# Editing a nanobody against an actinomycete oxidase-family protein

The target is a pyridoxamine 5'-phosphate oxidase N-terminal domain-containing protein from an Actinomycetes bacterium. The site combines a nonpolar patch of strand, loops bearing aromatic side chains, and a charged helix.

Target sequence: MSATSALGGAQAAFVERARVARLGTTMLDGTPHVVPVCPVLDLDRIVIASAFDRKIANIRDNPAVCVAFDEYSDDWDHGLFQVIVYGDAYLVESGPEFDRDAALLNEKFPQYAVSAYPIEVGSTVIIEIRIVRVSSFGL

Starting nanobody sequence: QLQLVESGGGLVQAGGSMRLSCAASGSLIDISIGWHRQAPGKQRELVAAIVDEDTKYDDSVKGRFTISRDNTKNTVYLQMNSLKVEDTAVYYCARLHSLPGLKAYWGQGTQVTVSS

Computed backbone of the complex, before any changes:
Amino acid sequence: MSATSALGGAQAAFVERARVARLGTTMLDGTPHVVPVCPVLDLDRIVIASAFDRKIANIRDNPAVCVAFDEYSDDWDHGLFQVIVYGDAYLVESGPEFDRDAALLNEKFPQYAVSAYPIEVGSTVIIEIRIVRVSSFGL
Amino acid sequence: QLQLVESGGGLVQAGGSMRLSCAASGSLIDISIGWHRQAPGKQRELVAAIVDEDTKYDDSVKGRFTISRDNTKNTVYLQMNSLKVEDTAVYYCARLHSLPGLKAYWGQGTQVTVSS
Repeated sequence: MSATSALGGAQAAFVERARVARLGTTMLDGTPHVVPVCPVLDLDRIVIASAFDRKIANIRDNPAVCVAFDEYSDDWDHGLFQVIVYGDAYLVESGPEFDRDAALLNEKFPQYAVSAYPIEVGSTVIIEIRIVRVSSFGL
Repeated sequence: QLQLVESGGGLVQAGGSMRLSCAASGSLIDISIGWHRQAPGKQRELVAAIVDEDTKYDDSVKGRFTISRDNTKNTVYLQMNSLKVEDTAVYYCARLHSLPGLKAYWGQGTQVTVSS
């Protein structure tokens, strides 16, 4: 009963302003799979819109995921800021949770509404990641 | 560039069956493919999707349509059974991806017409 799940203020601010993060999932054979995603922080959850693709198939088999957020500069005295979130993913395909998550995603990323793959029931799978633990550097 | 070409459409009576093919110019390993359809005046909708052995179906076709693939032929199939008039549409196959700003690549599609 002792998992740390909340982001601190500086960690939360860093995650909230990120436009792209890297989602790690595990293939059935143990192979890591890492892809860019557009995340929203909602309290102690990270919300991501996805098509039905490799990351969704991976999560169906193993809900353990990680999400990496970073900023880098060539000034190595202050060259790296990062947050690594470890969590459990849930897939949402319809209903009130889908509608709430879609509103959060459309607010942060209005580009979804004019994209080839808008957030919609039937085509979008929403990933809700419950934060289990966090590590950070530089914050 | 992965090219996808649809074929297999035509005219069929309600209750009949038809199989659509989506021929790819290269390997389908780790590639997510969706079959979509668009009836006149309606928005294009995802009907079924496949990545490796994992599949997803729209509720309106569940139990009637089966998506599958043959990696030796680089081809994805949509087997459509118990066809209804409302299944009439142009059917498209396309690679699915999730990042904002990526363009969808749509072919000419294949017409399926279900007559009563």

Numbering runs sequentially along each chain, without an antibody scheme. Initially, the binder's CDR1 and CDR2 gather around target F52, D53 and R54, while CDR3 reaches target P36, S50 and Y117. Every structure and outcome here comes from computation, and none has been measured. Each design is built on and compared with the incumbent, the best design so far.

## 1. L96V

L96V is a predicted loss for binding. In CDR3, leucine grazes target A51 and F52, whereas valine rests against A51 alone. The shorter reach may matter, though the contacts change little.

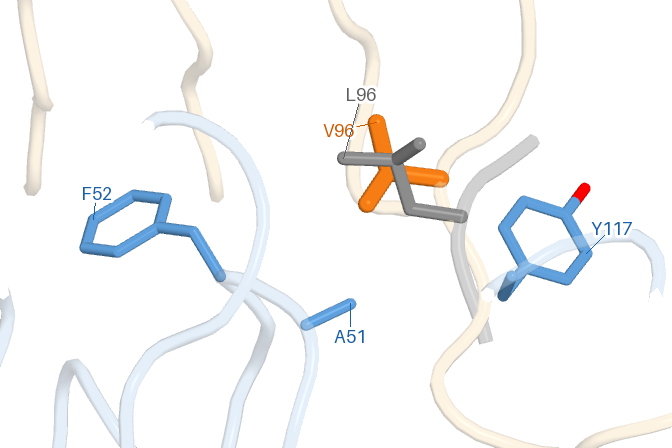
L96V beside target A51, F52 and Y117, with the old side chain gray, the new one orange and target residues blue. In every panel, a dashed line is a polar contact in that particular model; some don't hold up in repeat predictions, and the text doesn't count them.

## 2. K103R

With K103R, the binder is expected to underperform the incumbent. Neither side chain holds a steady target contact at this CDR3 position, so the contacts leave the loss unexplained.

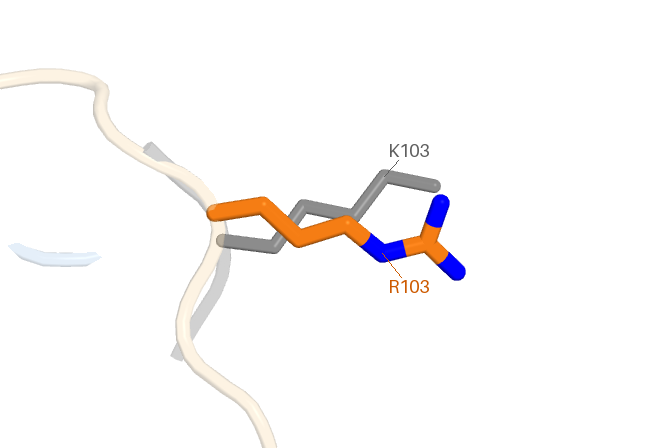
K103R, with no target residue near enough to draw.

## 3. V51Y/S98T

The V51Y/S98T variant performs far worse than the incumbent in the prediction. Binder V51 in CDR2 lies against target F52, D53 and R54. Binder S98 in CDR3 hydrogen-bonds to target S50, D53, K55 and the A51 backbone. The variant cannot be placed reliably, and extra bulk at either position could be responsible.

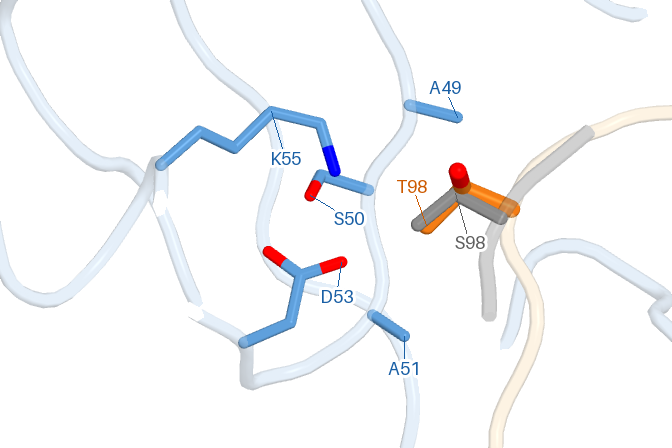
S98T among target S50, A51, D53 and K55.

## 4. D30G/L99F

For D30G/L99F, predicted affinity is higher, and both edits carry forward. Glycine gives up CDR1's salt bridge to target R54, which now pairs with binder D54. In CDR3, L99 meets only target P36, while phenylalanine covers V20, P36 and C38. The broader ring plausibly suits this nonpolar patch, although this design cannot separate the two edits.

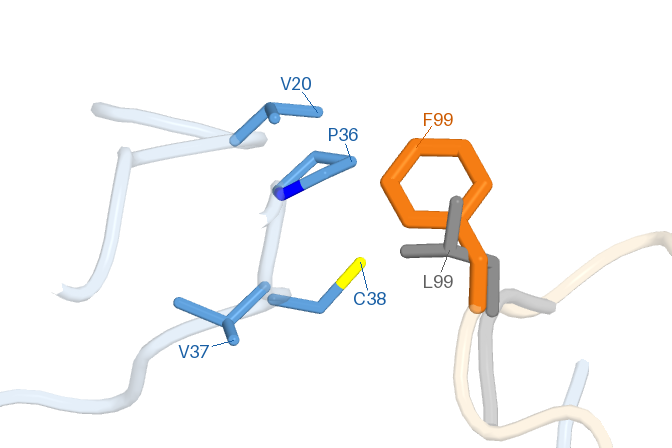
L99F against target V20, P36, V37 and C38.

## 5. D54F

D54F weakens the modelled association. The CDR2 aspartate pairs with target R54 but sits near the like charge of target D61. Phenylalanine removes that repulsion and touches target F52, R54, A57 and D61, yet the packing apparently does not repay the lost salt bridge.

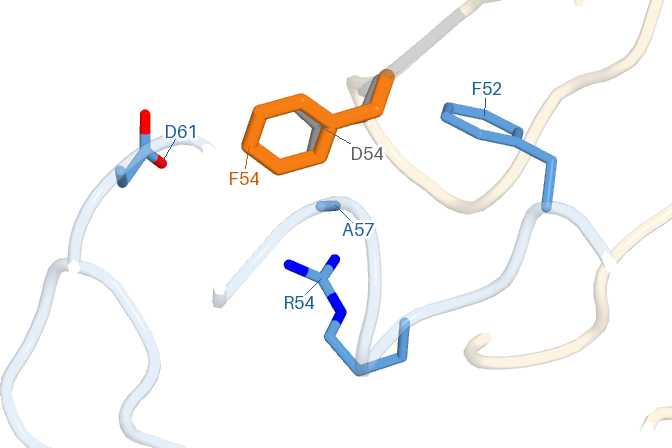
D54F with target F52, R54, A57 and D61.

## 6. D54L/L96W

D54L/L96W is a large predicted loss for binding. Leucine contacts target F52 and A57 but cannot pair with R54, and tryptophan settles against target Y117. Binder E53 takes over the salt bridge, while binder T55 loses its backbone hydrogen bond to target R60. CDR2 may be seated less well, though either edit could contribute.

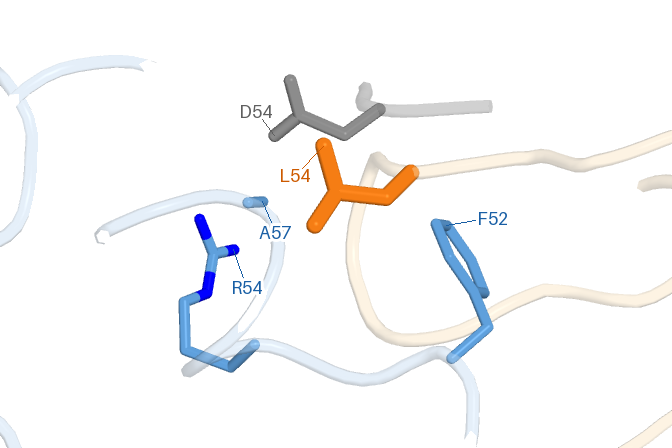
D54L with target F52, R54 and A57.

## 7. R95K/S98N

With R95K/S98N, the binder is expected to fall far behind the incumbent. No reliable pose emerges. Binder R95 has no steady target contact in the incumbent, so suspicion falls on the hydrogen bonds of binder S98, but the arginine could also support CDR3's shape.

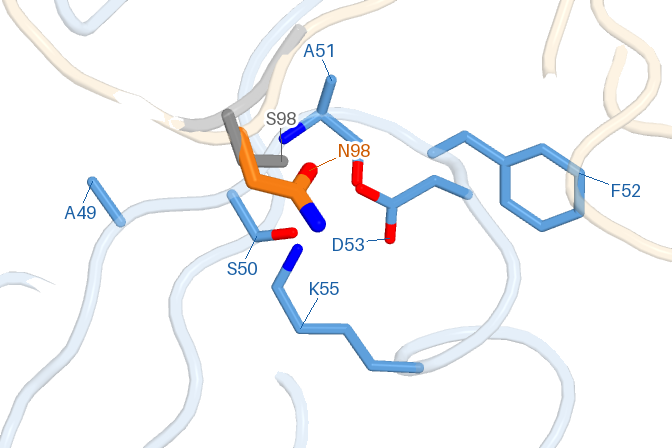
S98N laid onto the earlier pose, near target S50, D53 and K55.

## 8. S98D/L102Y

The S98D/L102Y variant is computed to perform on par with the incumbent, which stays. Aspartate keeps the hydrogen bond to target S50 and forms a salt bridge with target K55, but approaches the negative charge of target D53. Those effects may cancel. At binder position 102, tyrosine only brushes target A116, as leucine does.

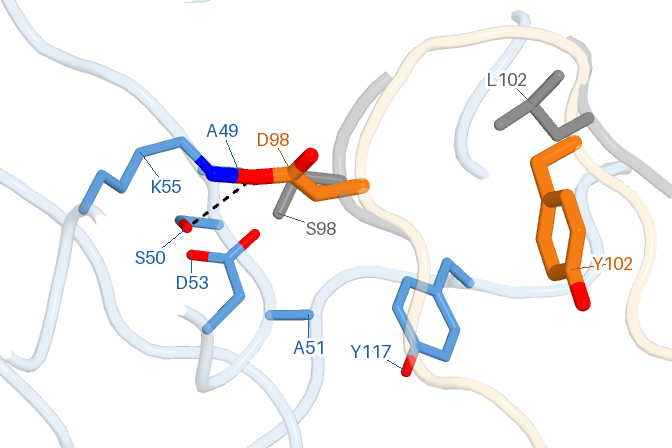
S98D/L102Y with target S50, D53, K55 and Y117.

## 9. I31V/K103R

Predicted affinity is higher for I31V/K103R, which becomes the incumbent. Binder residue 31 in CDR1 has no steady contact either way, and residue 103 merely moves its glancing contact from target A116 to Y117. The new packing appears elsewhere: binder L96 meets target A51, and binder L102 meets target A49 and Y112. Since K103R alone was unfavorable earlier, I31V or the changed background may be helping CDR3 settle.

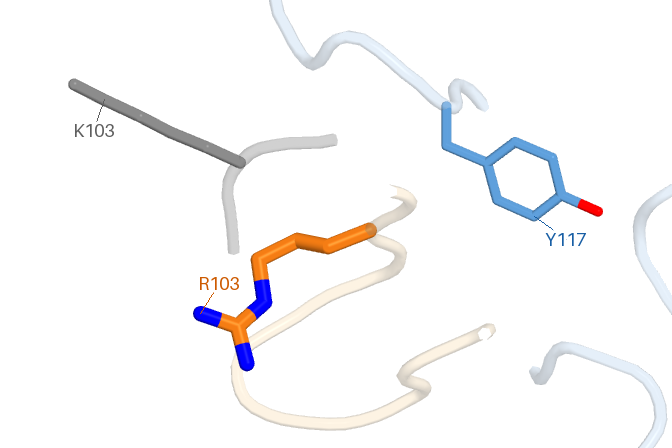
K103R near target Y117, with the old binder laid onto the new pose.

## 10. D54M

D54M greatly weakens the modelled association. Methionine lies against target F52, A57 and R60, but the aspartate's salt bridge disappears, as does the hydrogen bond from binder T55 to target R60. Binder E53 again pairs with target R54 and appears to be an inadequate substitute.

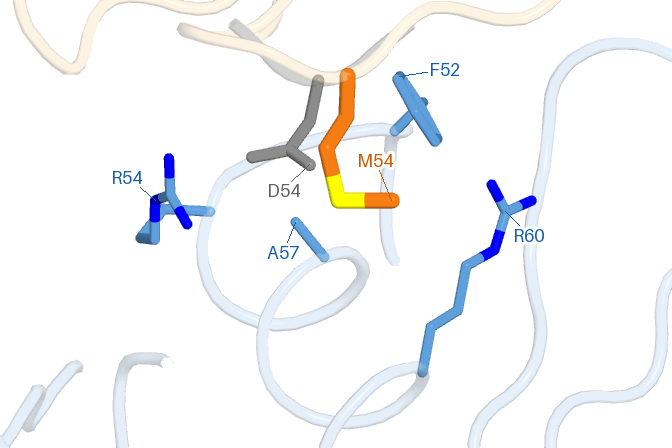
D54M with target F52, R54, A57 and R60.

## 11. T55F/S98F

T55F/S98F is a large predicted loss for binding, leaving no dependable pose. Binder T55 holds target R60 through a backbone hydrogen bond, which another side chain could in principle retain. A phenyl ring in the small polar niche of binder S98 seems the likelier problem, though neither edit is tested alone.

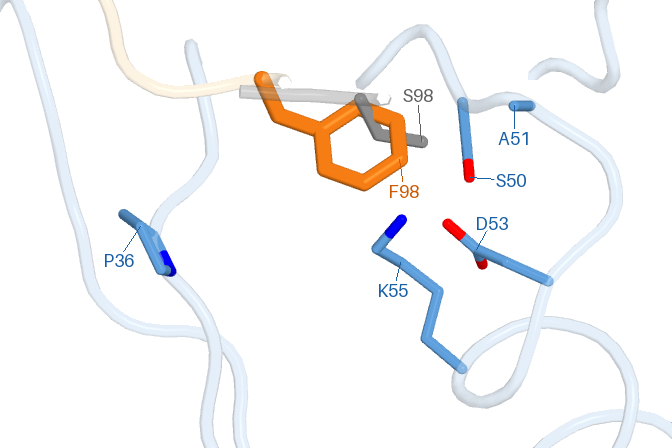
S98F among target P36, S50, D53 and K55.

## 12. F99L

With F99L, the binder is expected to underperform the incumbent. Leucine retains target P36 and V37 but loses V20 and C38. Binder H97 and P100 gain packing, while binder L96 and L102 lose some. This reversion isolates position 99 and supports the idea that the ring contributed in design 4.

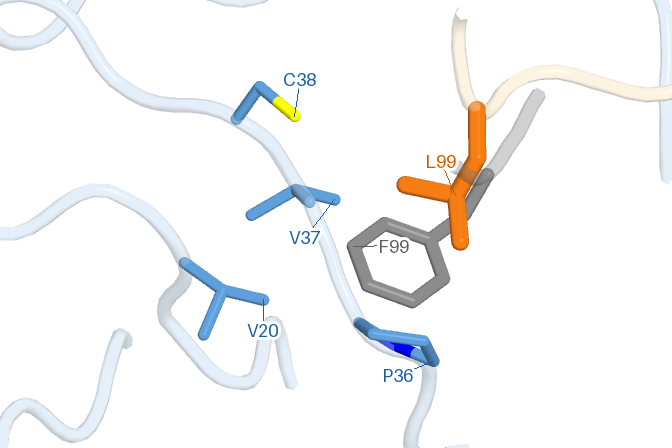
F99L against target V20, P36, V37 and C38.

## 13. H97V

The H97V variant outperforms the incumbent in the prediction and replaces it. Histidine only skims target A51, and valine makes no steady contact. Nearby, however, binder S98 gains packing against target S50, and binder L102 gains a backbone hydrogen bond to target S115. The β-branched valine may favor a better-fitting CDR3 conformation.

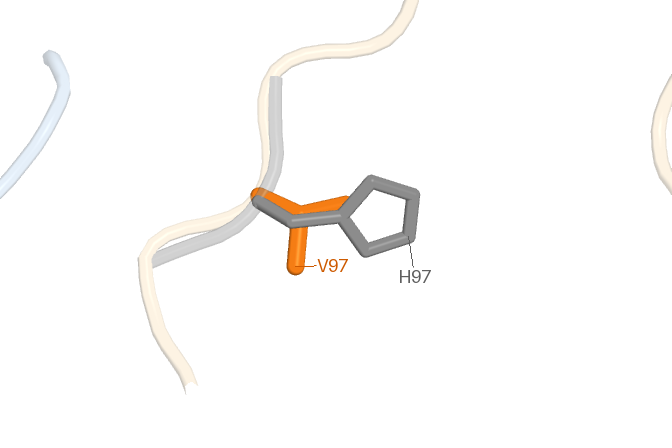
H97V, with no target residue near enough to draw.

## 14. F99I

For F99I, predicted affinity is far lower. Of the target patch under the ring, isoleucine retains only C38. The pose shifts, binder H36 loses its hydrogen bond to target Y117, and binder L102 leaves target S50 and Y112. Hydrophobicity alone seems insufficient here, since both aliphatic replacements trail phenylalanine.

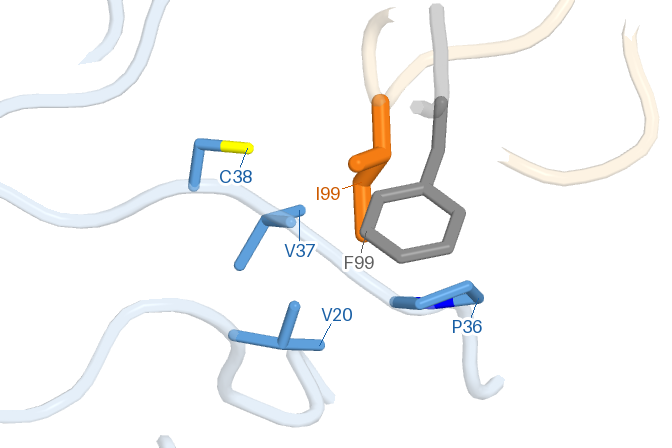
F99I with target V20, P36, V37 and C38.

## 15. I50M/K56R

I50M/K56R leaves the modelled association about the same and is not kept. In CDR2, either residue at position 50 just grazes target F52. Arginine preserves lysine's packing against target F52 and salt bridge to target E93, and adds a hydrogen bond to the target G122 backbone. Binder L102 loses packing against target Y117, perhaps offsetting that addition.

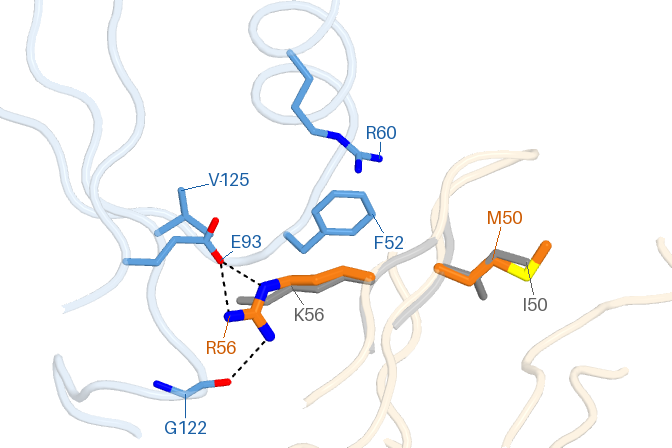
I50M/K56R with target F52, E93 and G122.

## 16. D54S/L102H

D54S/L102H is a predicted loss for binding. Serine touches target F52 but forfeits the salt bridge to target R54, which passes to binder E53. In the incumbent, binder L102 nestles among target A49, S50, A51, Y112, Y117, I119 and T124, whereas the more polar histidine scarcely reaches Y117. Either change could account for the loss.

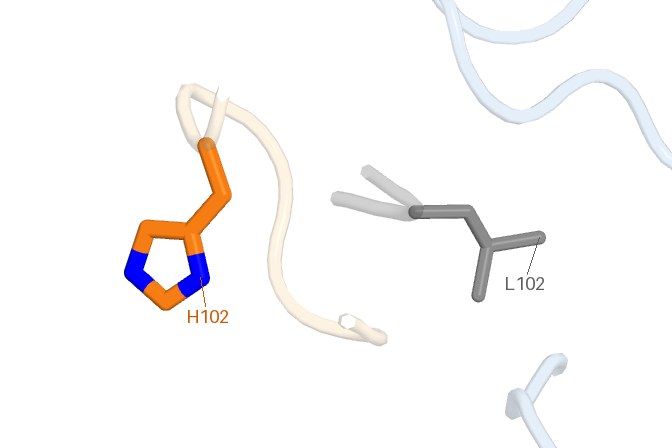
L102H, with the old binder laid onto the new pose and no target residue near enough to draw.

## 17. S32K/D52E

With S32K/D52E, the binder is expected to fall far short of the incumbent. Binder S32 in CDR1 hydrogen-bonds to the target F52 backbone and touches target D53, while binder D52 in CDR2 pairs with target R54. The variant has no trustworthy pose. Both replacements are longer and may not fit these close contacts.

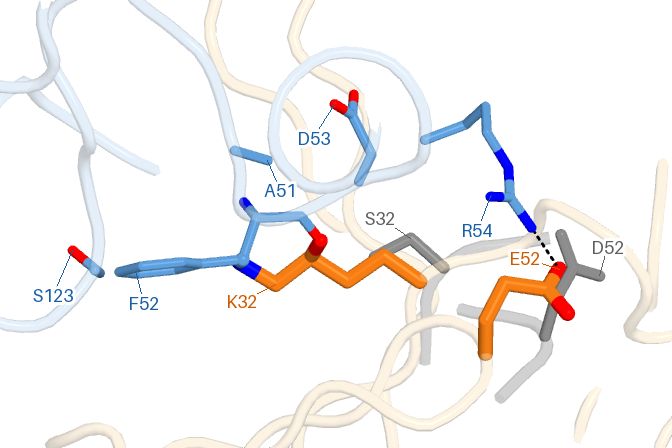
S32K/D52E with target F52, D53 and R54.

## What the predictions favor

The best overall is design 13, which carries D30G/I31V/H97V/L99F/K103R and is predicted to bind far better than the starting nanobody.

Final sequence: QLQLVESGGGLVQAGGSMRLSCAASGSLIGVSIGWHRQAPGKQRELVAAIVDEDTKYDDSVKGRFTISRDNTKNTVYLQMNSLKVEDTAVYYCARLVSFPGLRAYWGQGTQVTVSS

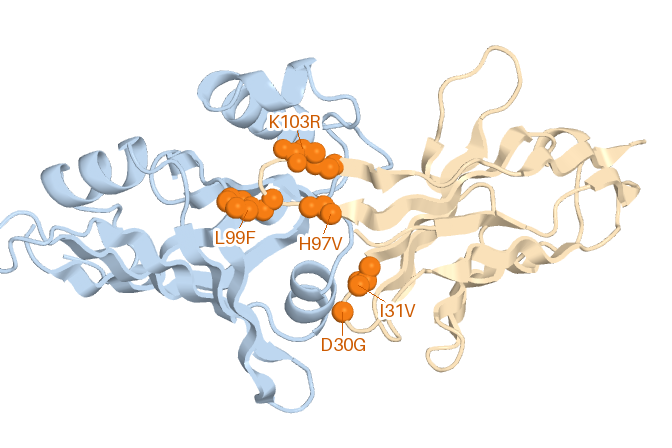
The final complex, with the target pale blue, the binder pale orange and side chains that differ from the start as orange spheres.

In CDR3, the predictions favor phenylalanine at 99, spread over target V20, P36, V37 and C38. They also favor a small hydrogen-bonding residue at 98 beside target S50, where serine serves and aspartate appears tolerated. Leucine at 102 fills the largely nonpolar space near target Y112 and Y117, and valine at 97 seems to help indirectly. Framework residues H36 and W106 also engage target Y117.

In CDR2, the favored arrangement has binder D52 and D54 pairing with target R54, a basic residue at 56 facing target E93, and binder A49 and V51 against target F52. Binder S32 and T55 add hydrogen bonds involving the backbone.

The predictions argue against trading the charge at binder 54 for hydrophobic packing, replacing the ring at 99 with an aliphatic side chain, or shortening L96 to valine. Threonine, asparagine or phenylalanine at 98, and larger residues at binder 32, 51 or 52, also look risky, though that evidence comes only from paired edits.